The surface this nanobody covers on its target, a thioredoxin from an unclassified gammaproteobacterium, is made mostly of loops. One presents a tryptophan between an aspartate and a cysteine, just ahead of a pair of helical prolines. Another mixes hydrophobic and charged side chains, and a third offers its backbone for hydrogen bonding. All the structures and binding effects described here are computed, not measured.

Target sequence: MNGKKISLCTVLLVMLSCSQGDIDLHDTRSISSESLKGHWVIVNYWADWCPPCLKEIPELAKFSNLNPDIKVFGFNFDRLEGEELEEQLDRFGHTYPSLLTHPKTIWGIETPQSLPATFFINPNGEVVFASKRPIDATAIEEILSSLQ

Starting nanobody: QVQLQESGGGLVQAGGSLRLSCAASGSTFSLGYVGWYRQAPGKEREFVAGISRYGPAIYADSVKGRFTISRDNAKNTVYLQMNSLKPEDTAVYYCAVFDPDLGSFDFGAPSSYAYWGQGTQVTVSS

Here is the predicted structure of the unmutated complex.
């Protein structure tokens, strides 16, 4: 590596690493955590055996549809993937993106000790709040307002 | 209704191993989260380990690296493999299934569980 310019091969490797996206989604897309900067991010943990989690899903879908600049993600507590995950997303109306990459590797979020669990990440990429109670679209708006 | 029966307890010397089983019967369509708890004489029940339907497991710090929880969903059975047993592990061990009617679940809180087994005694001698 020279001091001014990383060699073309080295710059290419770094750019490939940066451009590949560190976040894999259920629908085969990859996005970068850097692309989330400038946006509020909401990460909701859920499982099909968690009835209060399932009640949150239509509220999060409604909120996501009305607020496209806020990035809403689900994360399946059981770590389901593929067709098994897709079937559950369809059944419960989970129309916002589902993370496959573990939130710990992206934001340092440890596995929650309770469900439901919803994490709020500010536009600088910092986790600033976690809700341990069921939320609806109104609660999300109130939480975001209080965190300004 | 869910009915739970623990088995596999007994007397073992320190450093030894036991494997506990929790067999579920009755209305078992939703064994979404199953926990193992233990209670020593004169103490409150404490969380040992828990496992979700598809396998993510959580352990109390006092048992990490020594105990392994697993499940066989086809048999509606949850297991606790206990290795490197210490006298401090002496307790009645209970399995429990979360309460699906609650608004939230704290897997480390006994109040999050609706169904409990009758327990199996584990005694670890010096």

Numbering is sequential along each chain and follows no antibody scheme. At the start, binder residues Y33 in CDR1, S52 and R53 in CDR2, and F98 in CDR3 gather around target W49. CDR2 also hydrogen-bonds to target D78, while the binder's F105 and F107 pair their backbones with target L115 and Q113. Each step makes one substitution in the best design so far, the incumbent.

## Step 1: F105Y

Does F105Y tend to improve or spoil binding? It is predicted to spoil it badly.

In the incumbent, binder F105 rests against target C50 and P52. Tyrosine adds only a hydroxyl, yet the variant cannot be placed on the target with confidence. The site may lack room for that group, or a partner for it.

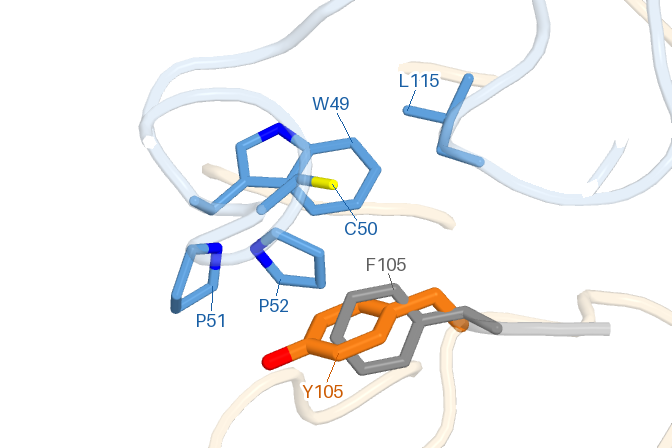
F105Y, with the old side chain in gray, the new one in orange, and target W49, C50, P51, P52 and L115 in blue. In every panel, a dashed line is a polar contact in that particular model; the text follows the consensus of the predictions, so the two can differ.

## Step 2: F98W

Is the binder improved by F98W? It appears not; predicted binding worsens greatly.

Tryptophan meets target W49 as phenylalanine does, but binder F105 loses its hold on target C50 and P52. The larger ring probably nudges the rest of CDR3 out of place.

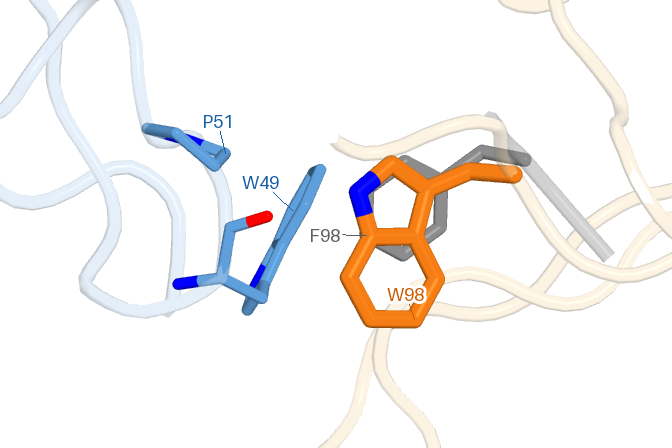
F98W beside target W49 and P51.

## Step 3: R53Y

What is the expected effect of R53Y? It is expected to diminish binding sharply.

Binder R53 lies against target W49 and forms a salt bridge with target D48. Tyrosine has no positive charge to offer the aspartate, which is a plausible cause, although the variant yields no reliable model of the complex to check.

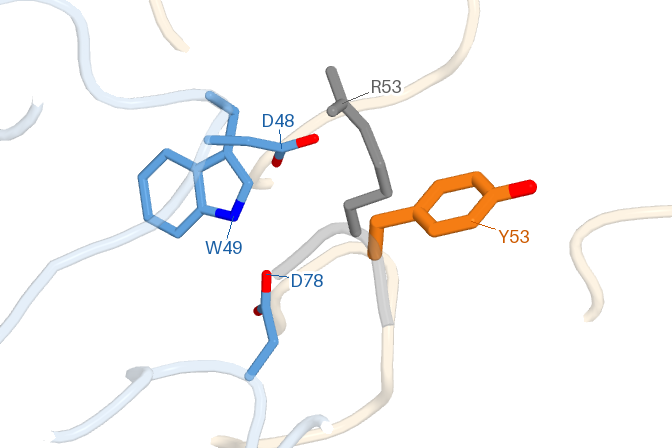
R53Y with target D48, W49 and D78.

## Step 4: G103V

How does G103V change binding? It boosts predicted binding, and the variant becomes the incumbent.

Like the glycine before it, this CDR3 valine only grazes target P52, P116 and P134. What changes is that neighbouring binder S104 gains a hydrogen bond to the backbone of target K132. Valine restricts the backbone more than glycine does, so it may help by steadying the loop.

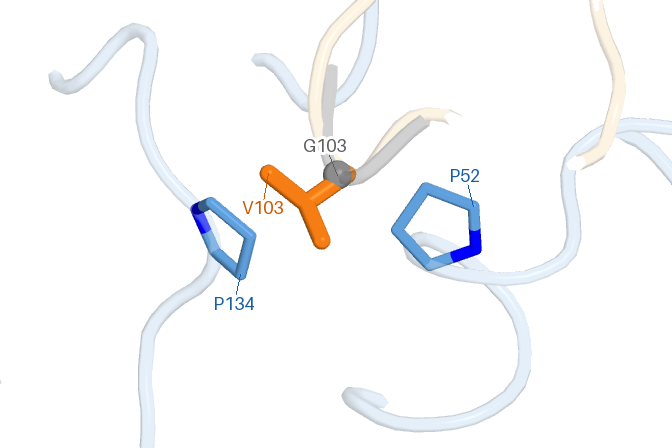
G103V near target P52 and P134.

## Step 5: P100Y

Does P100Y make a stronger binder, a weaker one, or no difference? The prediction is a weaker binder.

In CDR3, tyrosine turns the proline's glancing contact with target P51 into real packing. Elsewhere, however, binder Y54 loses its backbone hydrogen bond to target D78, and binder F105 no longer leans on target L115. The local gain seems to cost the wider fit in this design.

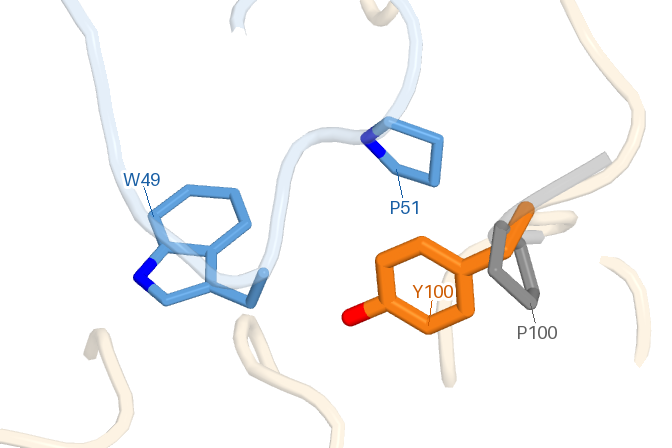
P100Y alongside target W49 and P51.

## Step 6: A114G

Would the A114G variant bind less or more avidly than the incumbent? Less avidly, by prediction.

Binder position 114, in CDR3, makes no lasting contact with the target as either residue. Even so, the hydrogen bond from binder S104 to target K132 disappears. Glycine may loosen the loop from a distance, though the contacts cannot establish that.

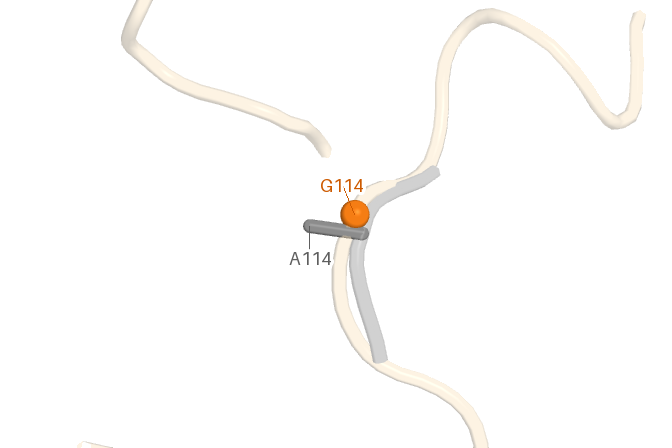
A114G in the binder, with no target residue close enough to be drawn.

## Step 7: F98E

Is F98E likely to improve binding or spoil it? It spoils modelled binding severely.

Glutamate still reaches target W49, but binder S52 and R53 come away from that ring, and binder Y54 loses its backbone hydrogen bond to target D78. A carboxylate is probably costly to bury against a tryptophan, particularly with the acidic target D48 next in the chain.

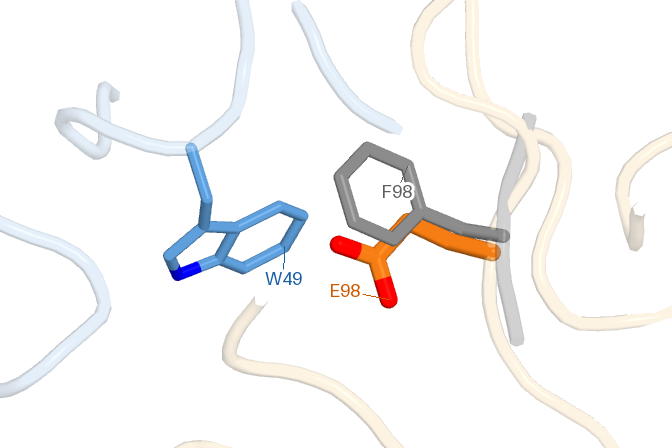
F98E next to target W49.

## Step 8: F98L

Does F98L make this a better binder? The prediction suggests so, and L98 joins V103 in the incumbent.

Leucine keeps the contact with target W49. No new contact explains the gain, and the bond from binder S104 to target K132 is actually lost, so that bond is evidently dispensable. Set beside tryptophan and glutamate, the result suggests that position 98 suits a hydrophobic side chain of modest size.

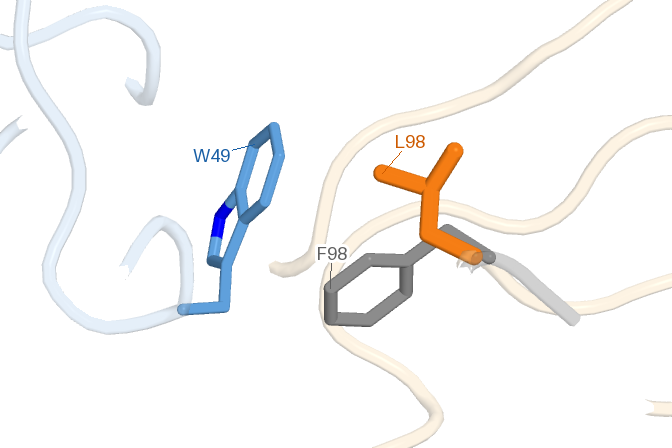
F98L next to target W49.

## Step 9: Y33I

What should we expect Y33I to do? It is expected to diminish binding greatly.

Isoleucine still touches target W49, but binder Y54 loses its backbone hydrogen bond to target D78. A short, branched side chain may be unable to support neighbouring CDR2 as the flat tyrosine ring does.

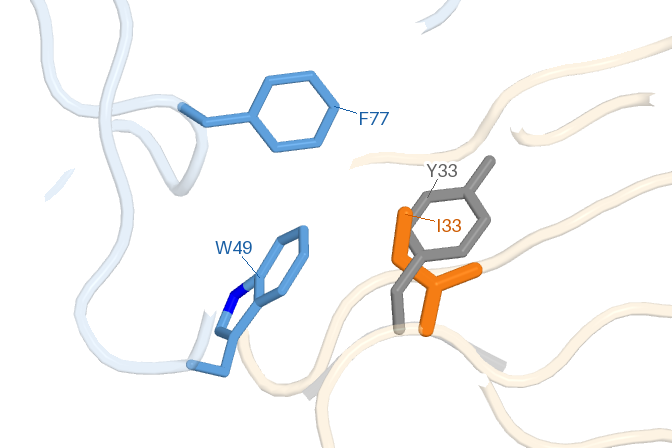
Y33I with target W49 and F77.

## Step 10: Y33L

What does Y33L do to binding? It erodes predicted binding.

Leucine also keeps contact with target W49, and binder Y54 gains a hydrogen bond to target D48. But Y54 gives up its backbone bond to target D78, and binder R53 slips off target W49. Both aliphatic replacements disturb CDR2, which suggests that hydrophobicity alone is not enough at position 33.

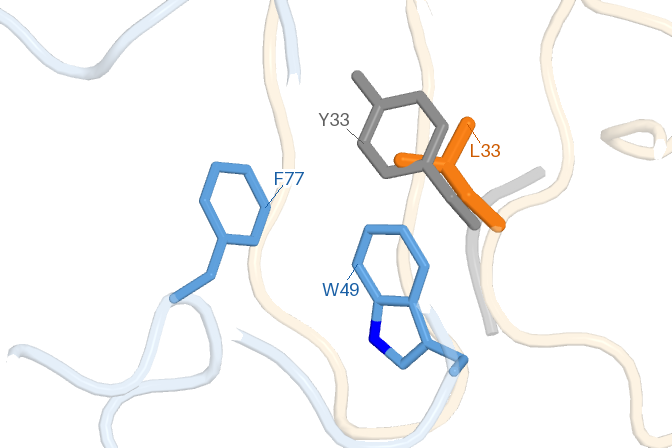
Y33L with target W49 and F77.

## Step 11: P100Y

Where does P100Y belong when made in the present incumbent: stronger, weaker or unchanged? It is computed to be stronger, and Y100 is carried forward with L98 and V103.

Where proline only brushes target P51, tyrosine now lies against both P51 and target W49, with no losses elsewhere. The only sequence difference from step 5 is leucine in place of phenylalanine at binder position 98. The smaller residue plausibly leaves room for the new ring, so a substitution's value can depend on its neighbours.

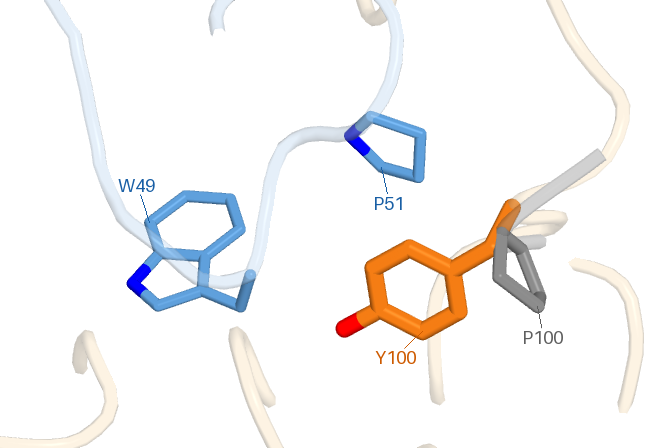
P100Y alongside target W49 and P51.

## Step 12: F105N

With F105N, does the nanobody bind more avidly or less? Far less avidly, according to the prediction.

The incumbent's F105 nestles among target C50, P52 and L115 while pairing with the backbone of L115. With asparagine, no dependable binding arrangement emerges. Both this residue and the earlier tyrosine add polarity, which this nonpolar patch appears to tolerate poorly.

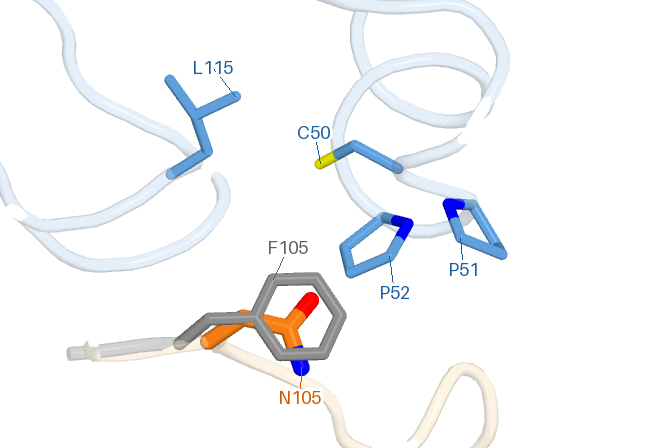
F105N with target C50, P51, P52 and L115.

## Step 13: Y100K

Does Y100K tend to help binding or harm it? It is predicted to harm it.

Lysine gives up the tyrosine's contact with target W49 and only skims target P51. A flexible, charged chain is probably a poor substitute for a broad aromatic face against tryptophan and proline rings.

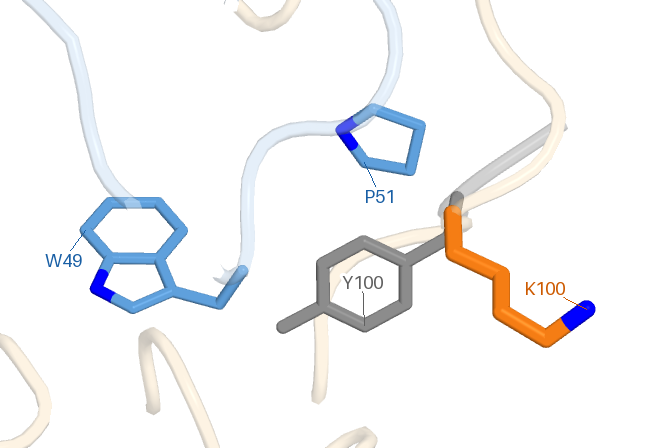
Y100K near target W49 and P51.

## Step 14: F107L

Is F107L an improvement? Apparently not; computed binding worsens.

Binder F107 spans target W49, F77, Q113, S114 and L115. Leucine preserves the backbone hydrogen bond with Q113, but its packing shrinks to F77 and Q113. The exchange that helps at position 98 seems to leave this wider space underfilled.

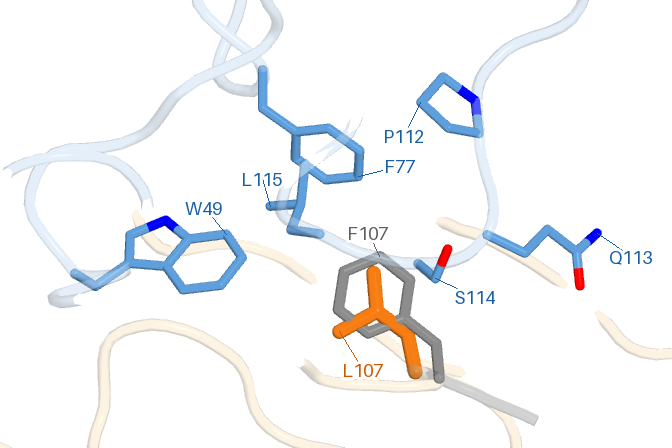
F107L among target W49, F77, Q113, S114 and L115.

## Step 15: G32R

What effect is G32R expected to have? It is expected to cause a large drop in binding.

Arginine gives this CDR1 position direct packing against target W49, which glycine scarcely reaches. Meanwhile binder Y33 and S52 part from target F77, and binder R53 loses a backbone hydrogen bond to target D78. The added bulk may wedge the surfaces apart.

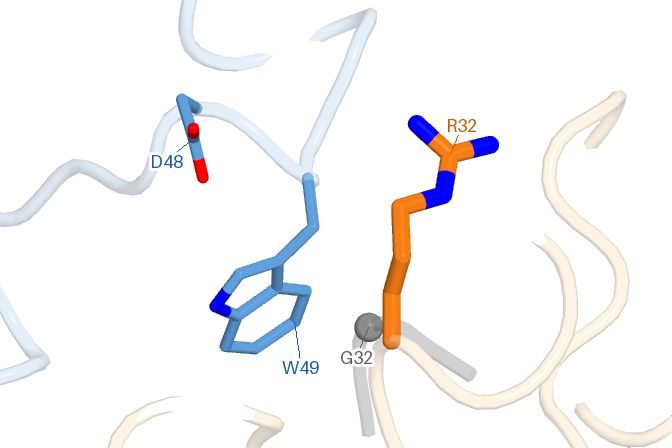
G32R beside target D48 and W49.

## Step 16: D106S

How does D106S alter binding? It leaves predicted binding about as it is, and the incumbent keeps D106.

Aspartate and serine both make only faint contact with target Q113 and S114. Although it sits between binder F105 and F107, this side chain seems to contribute little.

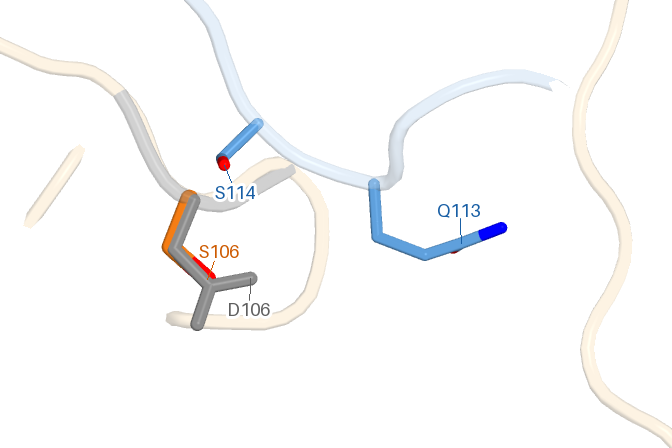
D106S near target Q113 and S114.

## The resulting design

The best design carries G103V, F98L and P100Y. Its interface is modelled with confidence, and it is predicted to bind far better than the starting nanobody.

Final sequence: QVQLQESGGGLVQAGGSLRLSCAASGSTFSLGYVGWYRQAPGKEREFVAGISRYGPAIYADSVKGRFTISRDNAKNTVYLQMNSLKPEDTAVYYCAVLDYDLVSFDFGAPSSYAYWGQGTQVTVSS

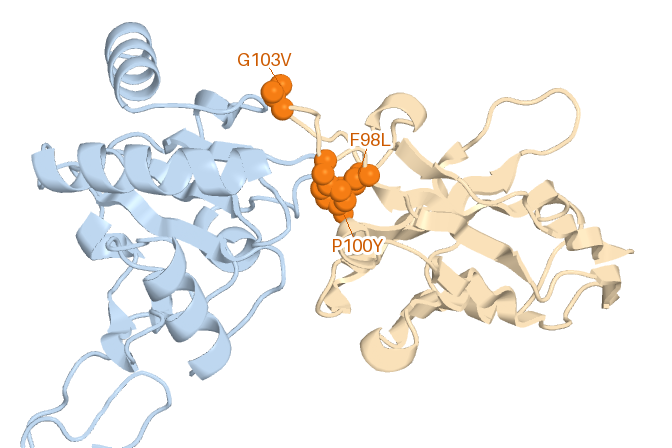
The whole final complex, with the target in pale blue, the binder in pale orange, and the substituted side chains L98, Y100 and V103 as orange spheres.

## What this target wants

The predictions favor a binder that surrounds target W49 without crowding it. That means a tyrosine ring at binder position 33, a compact hydrophobic leucine at 98 and, with that leucine present, a tyrosine at 100 that also covers target P51. Binder R53 supplies a positive charge for target D48, and joins binder S52 and Y54 in hydrogen bonding to target D78.

Further along CDR3, they favor phenylalanine at both 105 and 107, where the rings cover largely nonpolar surface and the backbone pairs with target L115 and Q113. Valine at binder position 103 and alanine at 114 each fare better than glycine, perhaps by keeping the loop in shape.

They disfavor added polarity at binder position 105, a larger ring or a negative charge at 98, aliphatic replacements at 33 and 107, tyrosine at 53, lysine at 100, and a bulky arginine in place of the glycine at 32. On this surface, a new contact is unlikely to raise predicted affinity if it displaces the contacts around it.